Designing a minibinder against a GNAT family acetyltransferase

The target was an acetyltransferase (GNAT) family protein from Bacteroidota, possibly a single domain of it: MKIDICNKEDIKAIVDGLNAYNLEKVSALSSIWTPLEFNIKNNNDVVVGGVLAGINYWNGLEIKILWVEENYRQQGFGSALLSHLEHEAKI

The starting design was a 77-residue minibinder: MSSDSEYYLVSLRYEGPDGSSFVVRLILMNDREIAEKLLELMREQARSLGVKASAELGTSRIDDLIRYKDFEAFSAI

In silico complex, binder last:
Amino acid sequence: MKIDICNKEDIKAIVDGLNAYNLEKVSALSSIWTPLEFNIKNNNDVVVGGVLAGINYWNGLEIKILWVEENYRQQGFGSALLSHLEHEAKI
Amino acid sequence: MSSDSEYYLVSLRYEGPDGSSFVVRLILMNDREIAEKLLELMREQARSLGVKASAELGTSRIDDLIRYKDFEAFSAI
């Protein structure tokens, strides 16, 4: 048995293995991850926050990242991103 | 505001080697039966791998997810 750095084919095999296990245990409604990824930019067109999420195989809204730059926090931008995400997810 | 909608929330929290903990999955769902099956799947995976983790099923509005500031990528307001 040998441990090594993955190439792209190795990563696919690992992901496929997890997906096969999960789908055996909980039947999927879809085989497609649908990304829902939105940002907030300042007046200089610089990204200062965002949410990276998607609709998983079971029609669930899975949230991977929610981030707002430190100088923009506590001004409601995180909640605004989540509200937009909810509207777009339609779950 | 869409904040009056309430969903089933499936979450998974792992305990790190130093006793710290962090949320690694947050899933909002409208179907309780599927949410319960995913909860059981995550608990089974944790037991199978021997990792210290806890999965929870609850309810949440989307705006309340701000409370997960210790989620790895959540550095929100």

The binder's second strand lay alongside a target strand, with backbone hydrogen bonds from L26 to target I63 and from L28 to target L61, and a salt bridge from R25 to target E62. Its first helix covered target N22, K25, V26 and W58, while its second rested on the target helix bearing L82 and E86. All structures here were computed, and outcomes reflect predictions rather than measured affinities.

Each design was made from, and compared with, the best so far, called the reference. Mutations and residues are the binder's unless marked as the target's.

Design 1. S5R/M29F/L38F was predicted to strengthen binding and became the reference. S5 had only grazed target E86, whereas the longer R5 hydrogen-bonded to the backbone of target I91. F29 stayed against target G60 and F38 against target W58, though both had fewer partners than before. S3 also gained a hydrogen bond to target E86. Better anchoring of the N-terminus may have helped, but no mutation was tested alone.

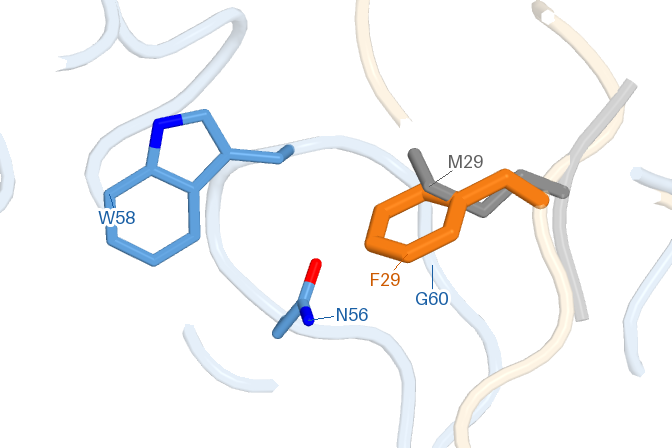
M29F beside target N56, W58 and G60, with the old side chain gray, the new one orange and target residues blue. Throughout, dashed lines are the polar contacts of just the one model drawn; a bond that most other predictions lack is treated as absent in the text.

Design 2. R13V/I66L/I77V left predicted binding about the same, and the reference stood. Positions 13 and 77 had no lasting hold on the target before or after. In the second helix, L66 kept isoleucine's contacts with target G78 and L82 and added target S79, a modest adjustment between similar side chains.

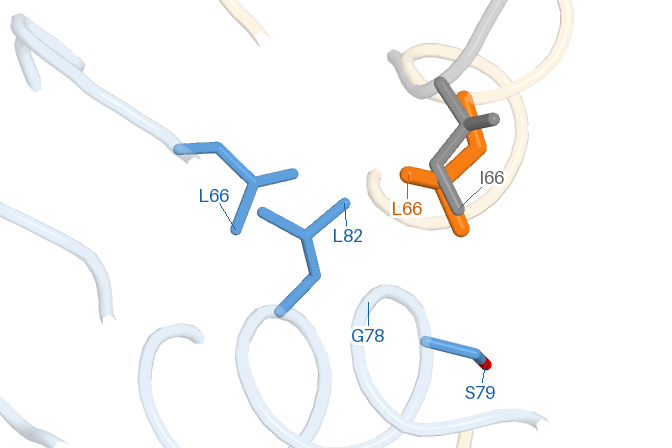
I66L with target L66, G78, S79 and L82.

Design 3. R5F/Y7E/I27P/F74Y was predicted to weaken binding greatly. The binder could not be placed reliably, so its new contacts were unknown. Y7 had hydrogen-bonded to target E86, which a glutamate might repel, and R5 had held target I91. Proline suits strands poorly, so replacing I27, between the residues that paired with the target, was another plausible cause.

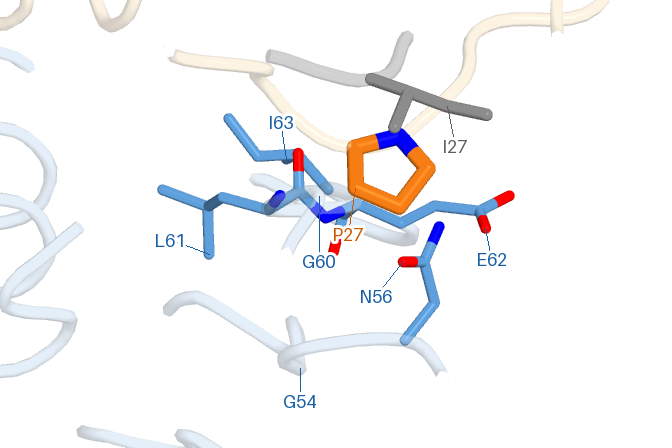
I27P, laid onto the reference pose, with target G54, N56 and G60 to I63.

Design 4. With N30V/D63L/I66L/I77V, binding was predicted to strengthen, and this became the reference. V30 and L63 gave up hydrogen bonds to target I91 and S79, respectively, but stayed against those residues, while L66 touched target S79 and L82. The C-terminal tail engaged too: V77 met target L66, W67 and V68, and the S75 backbone paired with target L66. Since I66L and I77V had brought no gain in design 2, the added nonpolar surface at 30 or 63 may have mattered, alone or together with them.

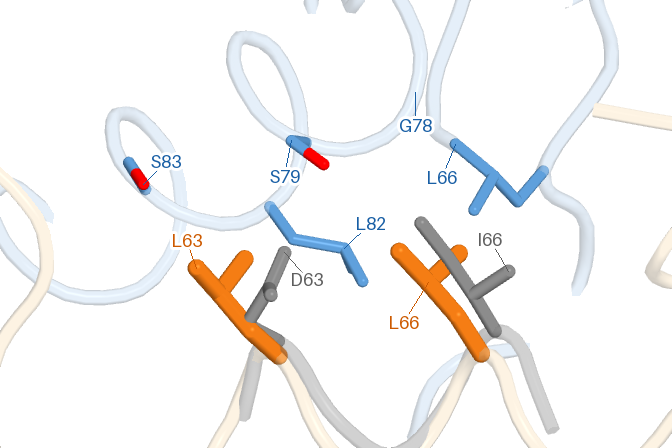
I66L and D63L with target L66, G78, S79, L82 and S83.

Design 5. Predicted binding was essentially unchanged by Y14I/K52R/S75A, which was not kept. Positions 14 and 52 stayed clear of the target. A75 preserved the backbone bond to target L66 and added a touch on target W67, suggesting that the serine hydroxyl was dispensable.

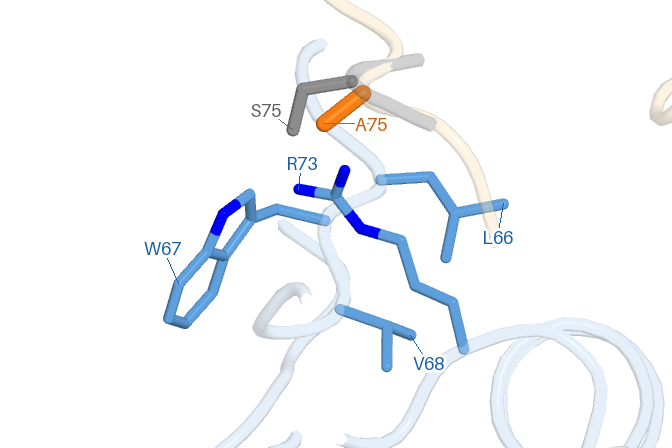
S75A with target L66, W67, V68 and R73.

Design 6. D70G/F74L/S75A was predicted to strengthen binding and was carried forward as the reference. F74 had leaned on target I63 and L66; L74 instead bonded to target L66 through its backbone. A75 now lay against that leucine, A76 formed backbone bonds with target L66 and V68, and V77 reached target G78. The tail thus paired more extensively with the target strand. Position 70 made no contact, though glycine's flexibility may have eased the rearrangement. S75A had given no gain in design 5, so it probably did not act alone.

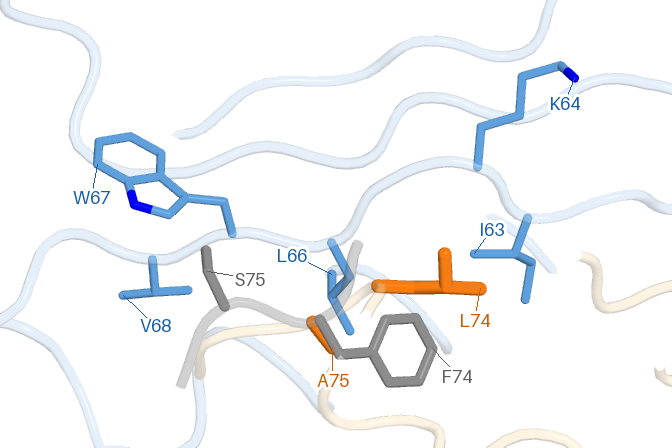
F74L and S75A with target I63, K64, L66, W67 and V68.

Design 7. For S3D/F38I/R67D, the prediction was much weaker binding. No trustworthy complex emerged. S3 had hydrogen-bonded to target E86, where aspartate would bring like charges together, and F38 had offered target W58 an aromatic partner. R67 had not engaged the target, but reversing its charge could have disturbed the binder itself.

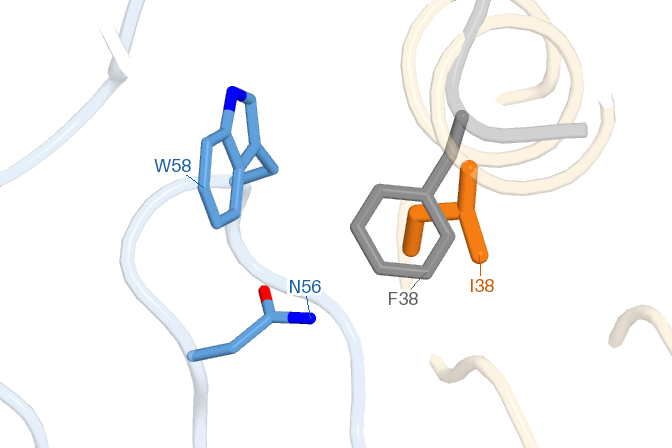
F38I, laid onto the reference pose, with target N56 and W58.

Design 8. I27S/L28Y/K37M/A75F was predicted to weaken binding sharply. S27 found hydrogen bonds to target N56 and E62 but left target G60. Y28 kept its backbone pairing, while its side chain moved from target L61 to target I63. M37 still touched target V26. The bulky F75 spread over target I63, I65 and L66, and F71 lost its hold on that patch. The new contacts apparently did not repay the lost nonpolar fit.

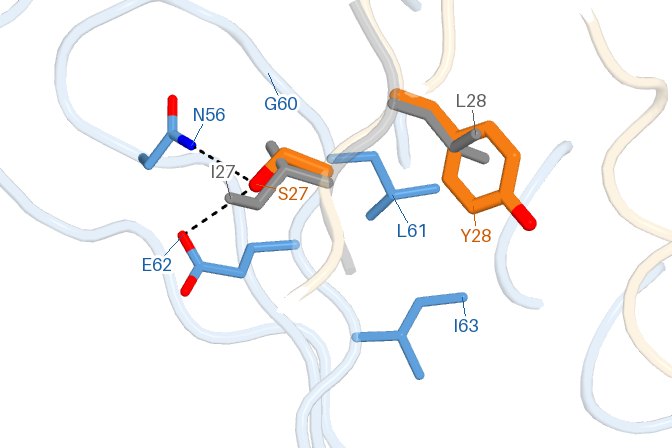
L28Y and I27S with target N56 and G60 to I63.

Design 9. I27D/I34Y/L41S weakened predicted binding. D27 hydrogen-bonded to target N56 but put a negative charge beside target E62, a likely penalty. Y34 kept isoleucine's contacts with target L29 and W58, and the small S41 exchanged target K25 for W58. Elsewhere, L28 lost side-chain contact with target L61, and R5 its bond to target I91.

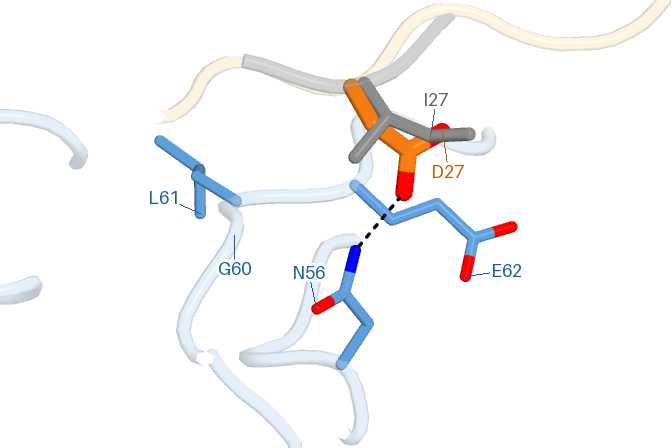
I27D with target N56, G60, L61 and E62.

Design 10. Binding was predicted to weaken with F38L/L41M/Q45S/F71Y. L38 still met target W58, M41 moved from target K25 to N22 and V26, and S45 lost an already faint contact. Y71 hydrogen-bonded to the backbone of target I63 but left target L66. A75 and A76 also let go of the target strand, so the added hydroxyl may have unsettled the tail.

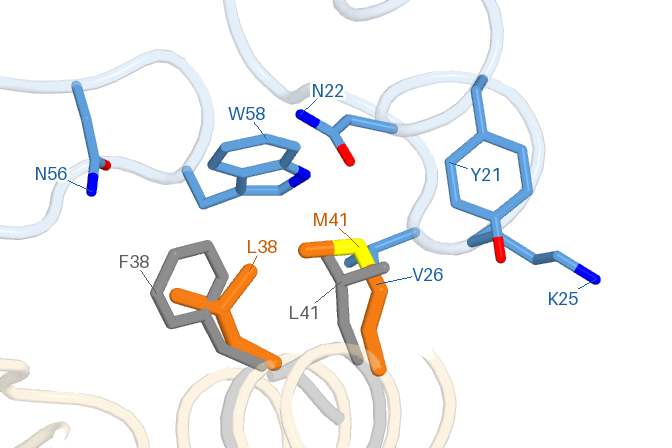
L41M and F38L with target Y21, N22, K25, V26, N56 and W58.

Design 11. L26H/K37Y/F71I/L74A was predicted to weaken binding by a wide margin. H26 and Y37 kept the contacts of the residues they replaced. The smaller I71 no longer reached target I63, and A74 paired with target V68 instead of L66. A76 lost its bond to target L66, and V77 came away from target L66 and V68. The tail seemed to have slipped out of register.

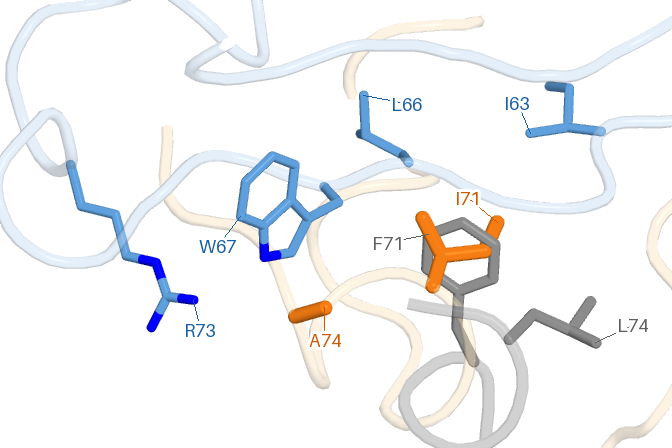
L74A and F71I, with the old binder laid onto the new pose, beside target I63, L66, W67 and R73.

Design 12. R25S/L66P/L74G brought a large drop in predicted binding. The binder shifted on the target. S25 could not replace the salt bridge to target E62, and P66 kept target L82 but lost S79. G74, A75 and A76 all lost their hold on the target strand. Proline tends to disrupt helices and glycine to loosen a chain, so several parts of the interface may have suffered at once.

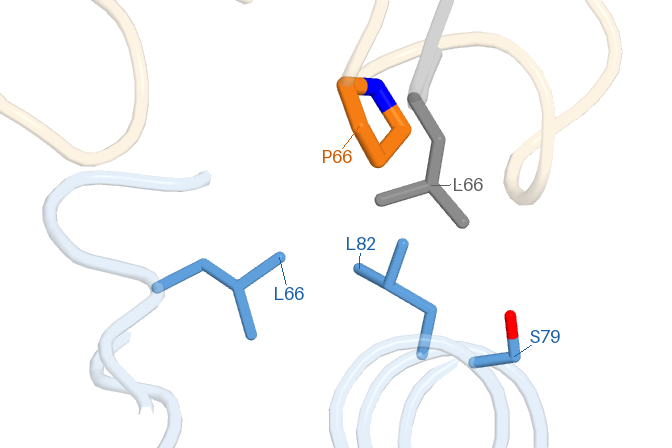
L66P with target L66, S79 and L82.

Design 13. F38L/L65H/L74I/V77L was predicted to weaken binding severely. The complex was too uncertain for contacts to be read. In the reference, F38 had met target W58, L65 had brushed target I63, and L74 and V77 had helped seat the tail. Even the conservative swaps may have altered important shapes, though the polar histidine in the second helix was also a suspect.

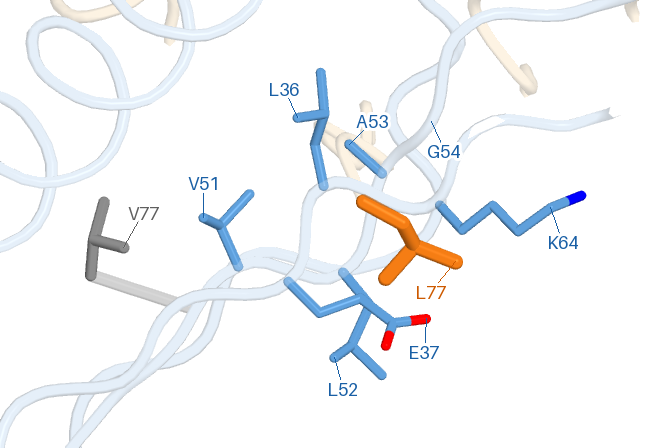
V77L, laid onto the reference pose, with target L36, E37, V51 to G54 and K64.

Design 14. The prediction for R5K/L26M/L66F/L74M was weaker binding. K5, M26 and M74 all preserved the earlier hydrogen bonds. F66 widened its contacts to include target L66 and G78, while F71 lost target I63. The larger ring may have crowded its neighbours, but the contacts did not clearly explain the decline.

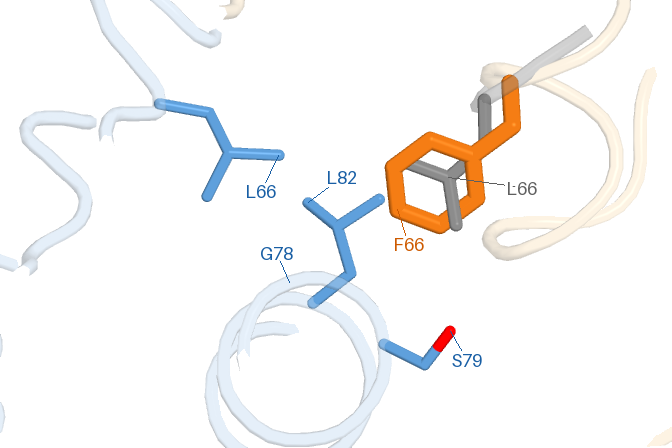
L66F with target L66, G78, S79 and L82.

Design 15. R5I/L41F/A76V was predicted to weaken binding. I5, lacking a side-chain donor, lost the bond to target I91. V76 touched target R73 and stayed paired with target V68, but no longer with target L66. F41 added target N22 and V26 to its contact with target K25, which apparently did not offset the missing hydrogen bonds.

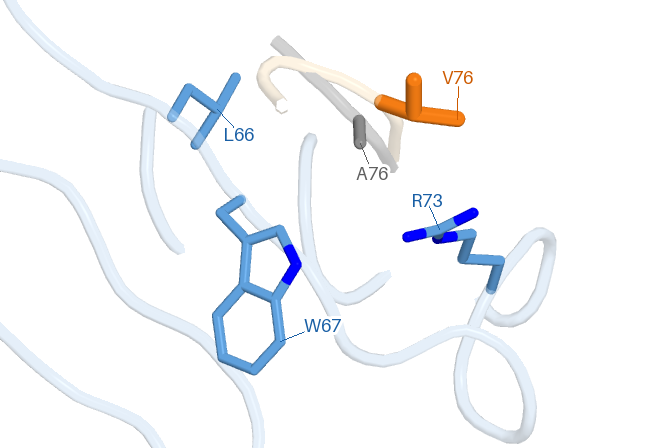
A76V with target L66, W67 and R73.

Design 16. S3A/I27W/A76R made little difference to predicted binding, so the reference stayed. A3 let go of target E86, while W27 lay against target E62 and hydrogen-bonded to it. R76 came near the like-charged target R73 but kept its backbone bonds to target L66 and V68. That pairing may matter more than side-chain size at 76, although gains and losses could have cancelled.

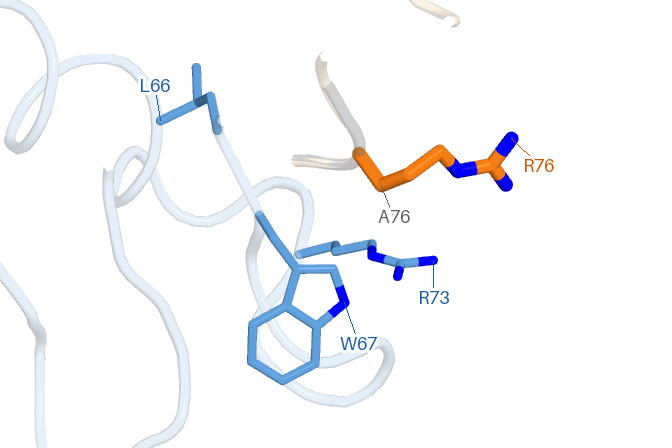
A76R with target L66, W67 and R73.

Design 17. With L26N/L28A/F71L, predicted binding weakened greatly. N26 and A28 maintained the strand pairing, yet alanine's short side chain lost target L61, and L71 gave up target I63 and L66. Backbone bonds evidently needed nonpolar side chains around them.

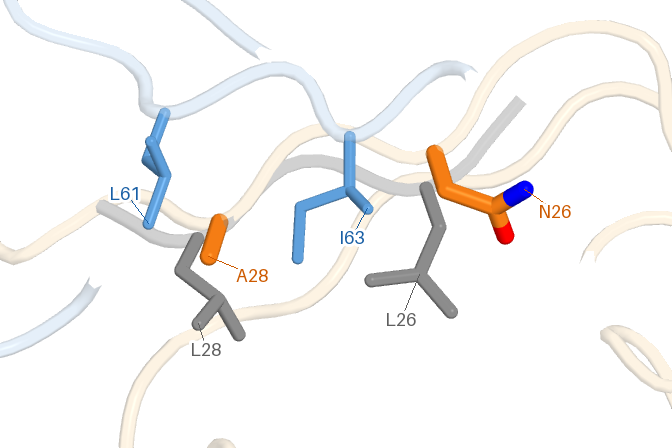
L28A and L26N with target L61 and I63.

Design 18. R25V/L28A/Q45R/A76G was predicted to weaken binding substantially. V25 lost the salt bridge to target E62, and A28 again lacked side-chain contact with target L61. R45 only skimmed target L18. G76 traded its pairing with target L66 and V68 for a bond to target R73, and V77 left target G78. Losses in both strand and tail probably added up.

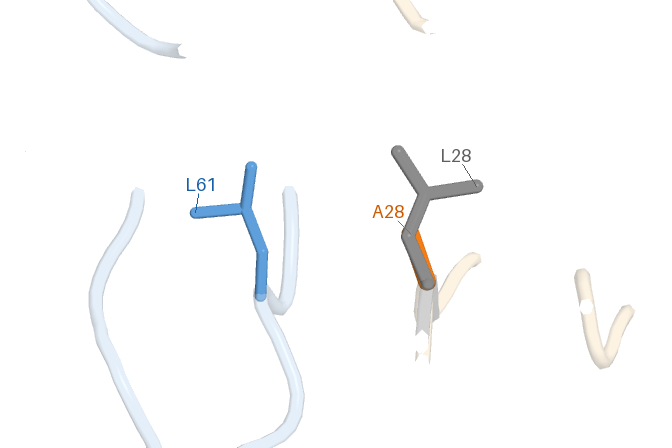
L28A with target L61.

The best overall was design 6, which combined the mutations of designs 1, 4 and 6 and was predicted, in a confidently modelled complex, to bind far more strongly than the start: MSSDREYYLVSLRYEGPDGSSFVVRLILFVDREIAEKFLELMREQARSLGVKASAELGTSRILDLLRYKGFEALAAV

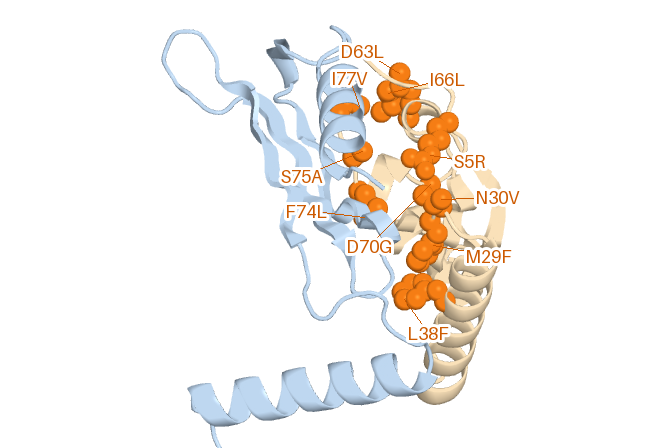
The final complex, with the target pale blue, the binder pale orange and side chains that differ from the start as orange spheres.

The predictions favored a binder that pairs with the target's backbone through L26 and L28 at target I63 and L61, and through L74 and A76 at target L66 and V68. Around these bonds, they favored arginine at 25 for target E62, a large nonpolar residue at 27, leucine at 28 for target L61, phenylalanine at 71 for target I63 and L66, and alanine and valine at 75 and 77.

On the flanks, the preferred design set F29, I34 and F38 against target W58, L41 against target K25, and aliphatic residues at 62, 63 and 66 against the helix bearing target S79 and L82. V30 met target I91, and hydrogen-bond donors at 5 and 7 served target I91 and E86.

The predictions disfavored acidic residues near target E62 or E86, proline in the contacting strand or helix, loss of R25, replacement of L28 or F71, and changes that unpaired the tail. Since mutations always came in groups, these preferences are inferences, firmest where the same contact was lost in several designs with weaker predicted binding.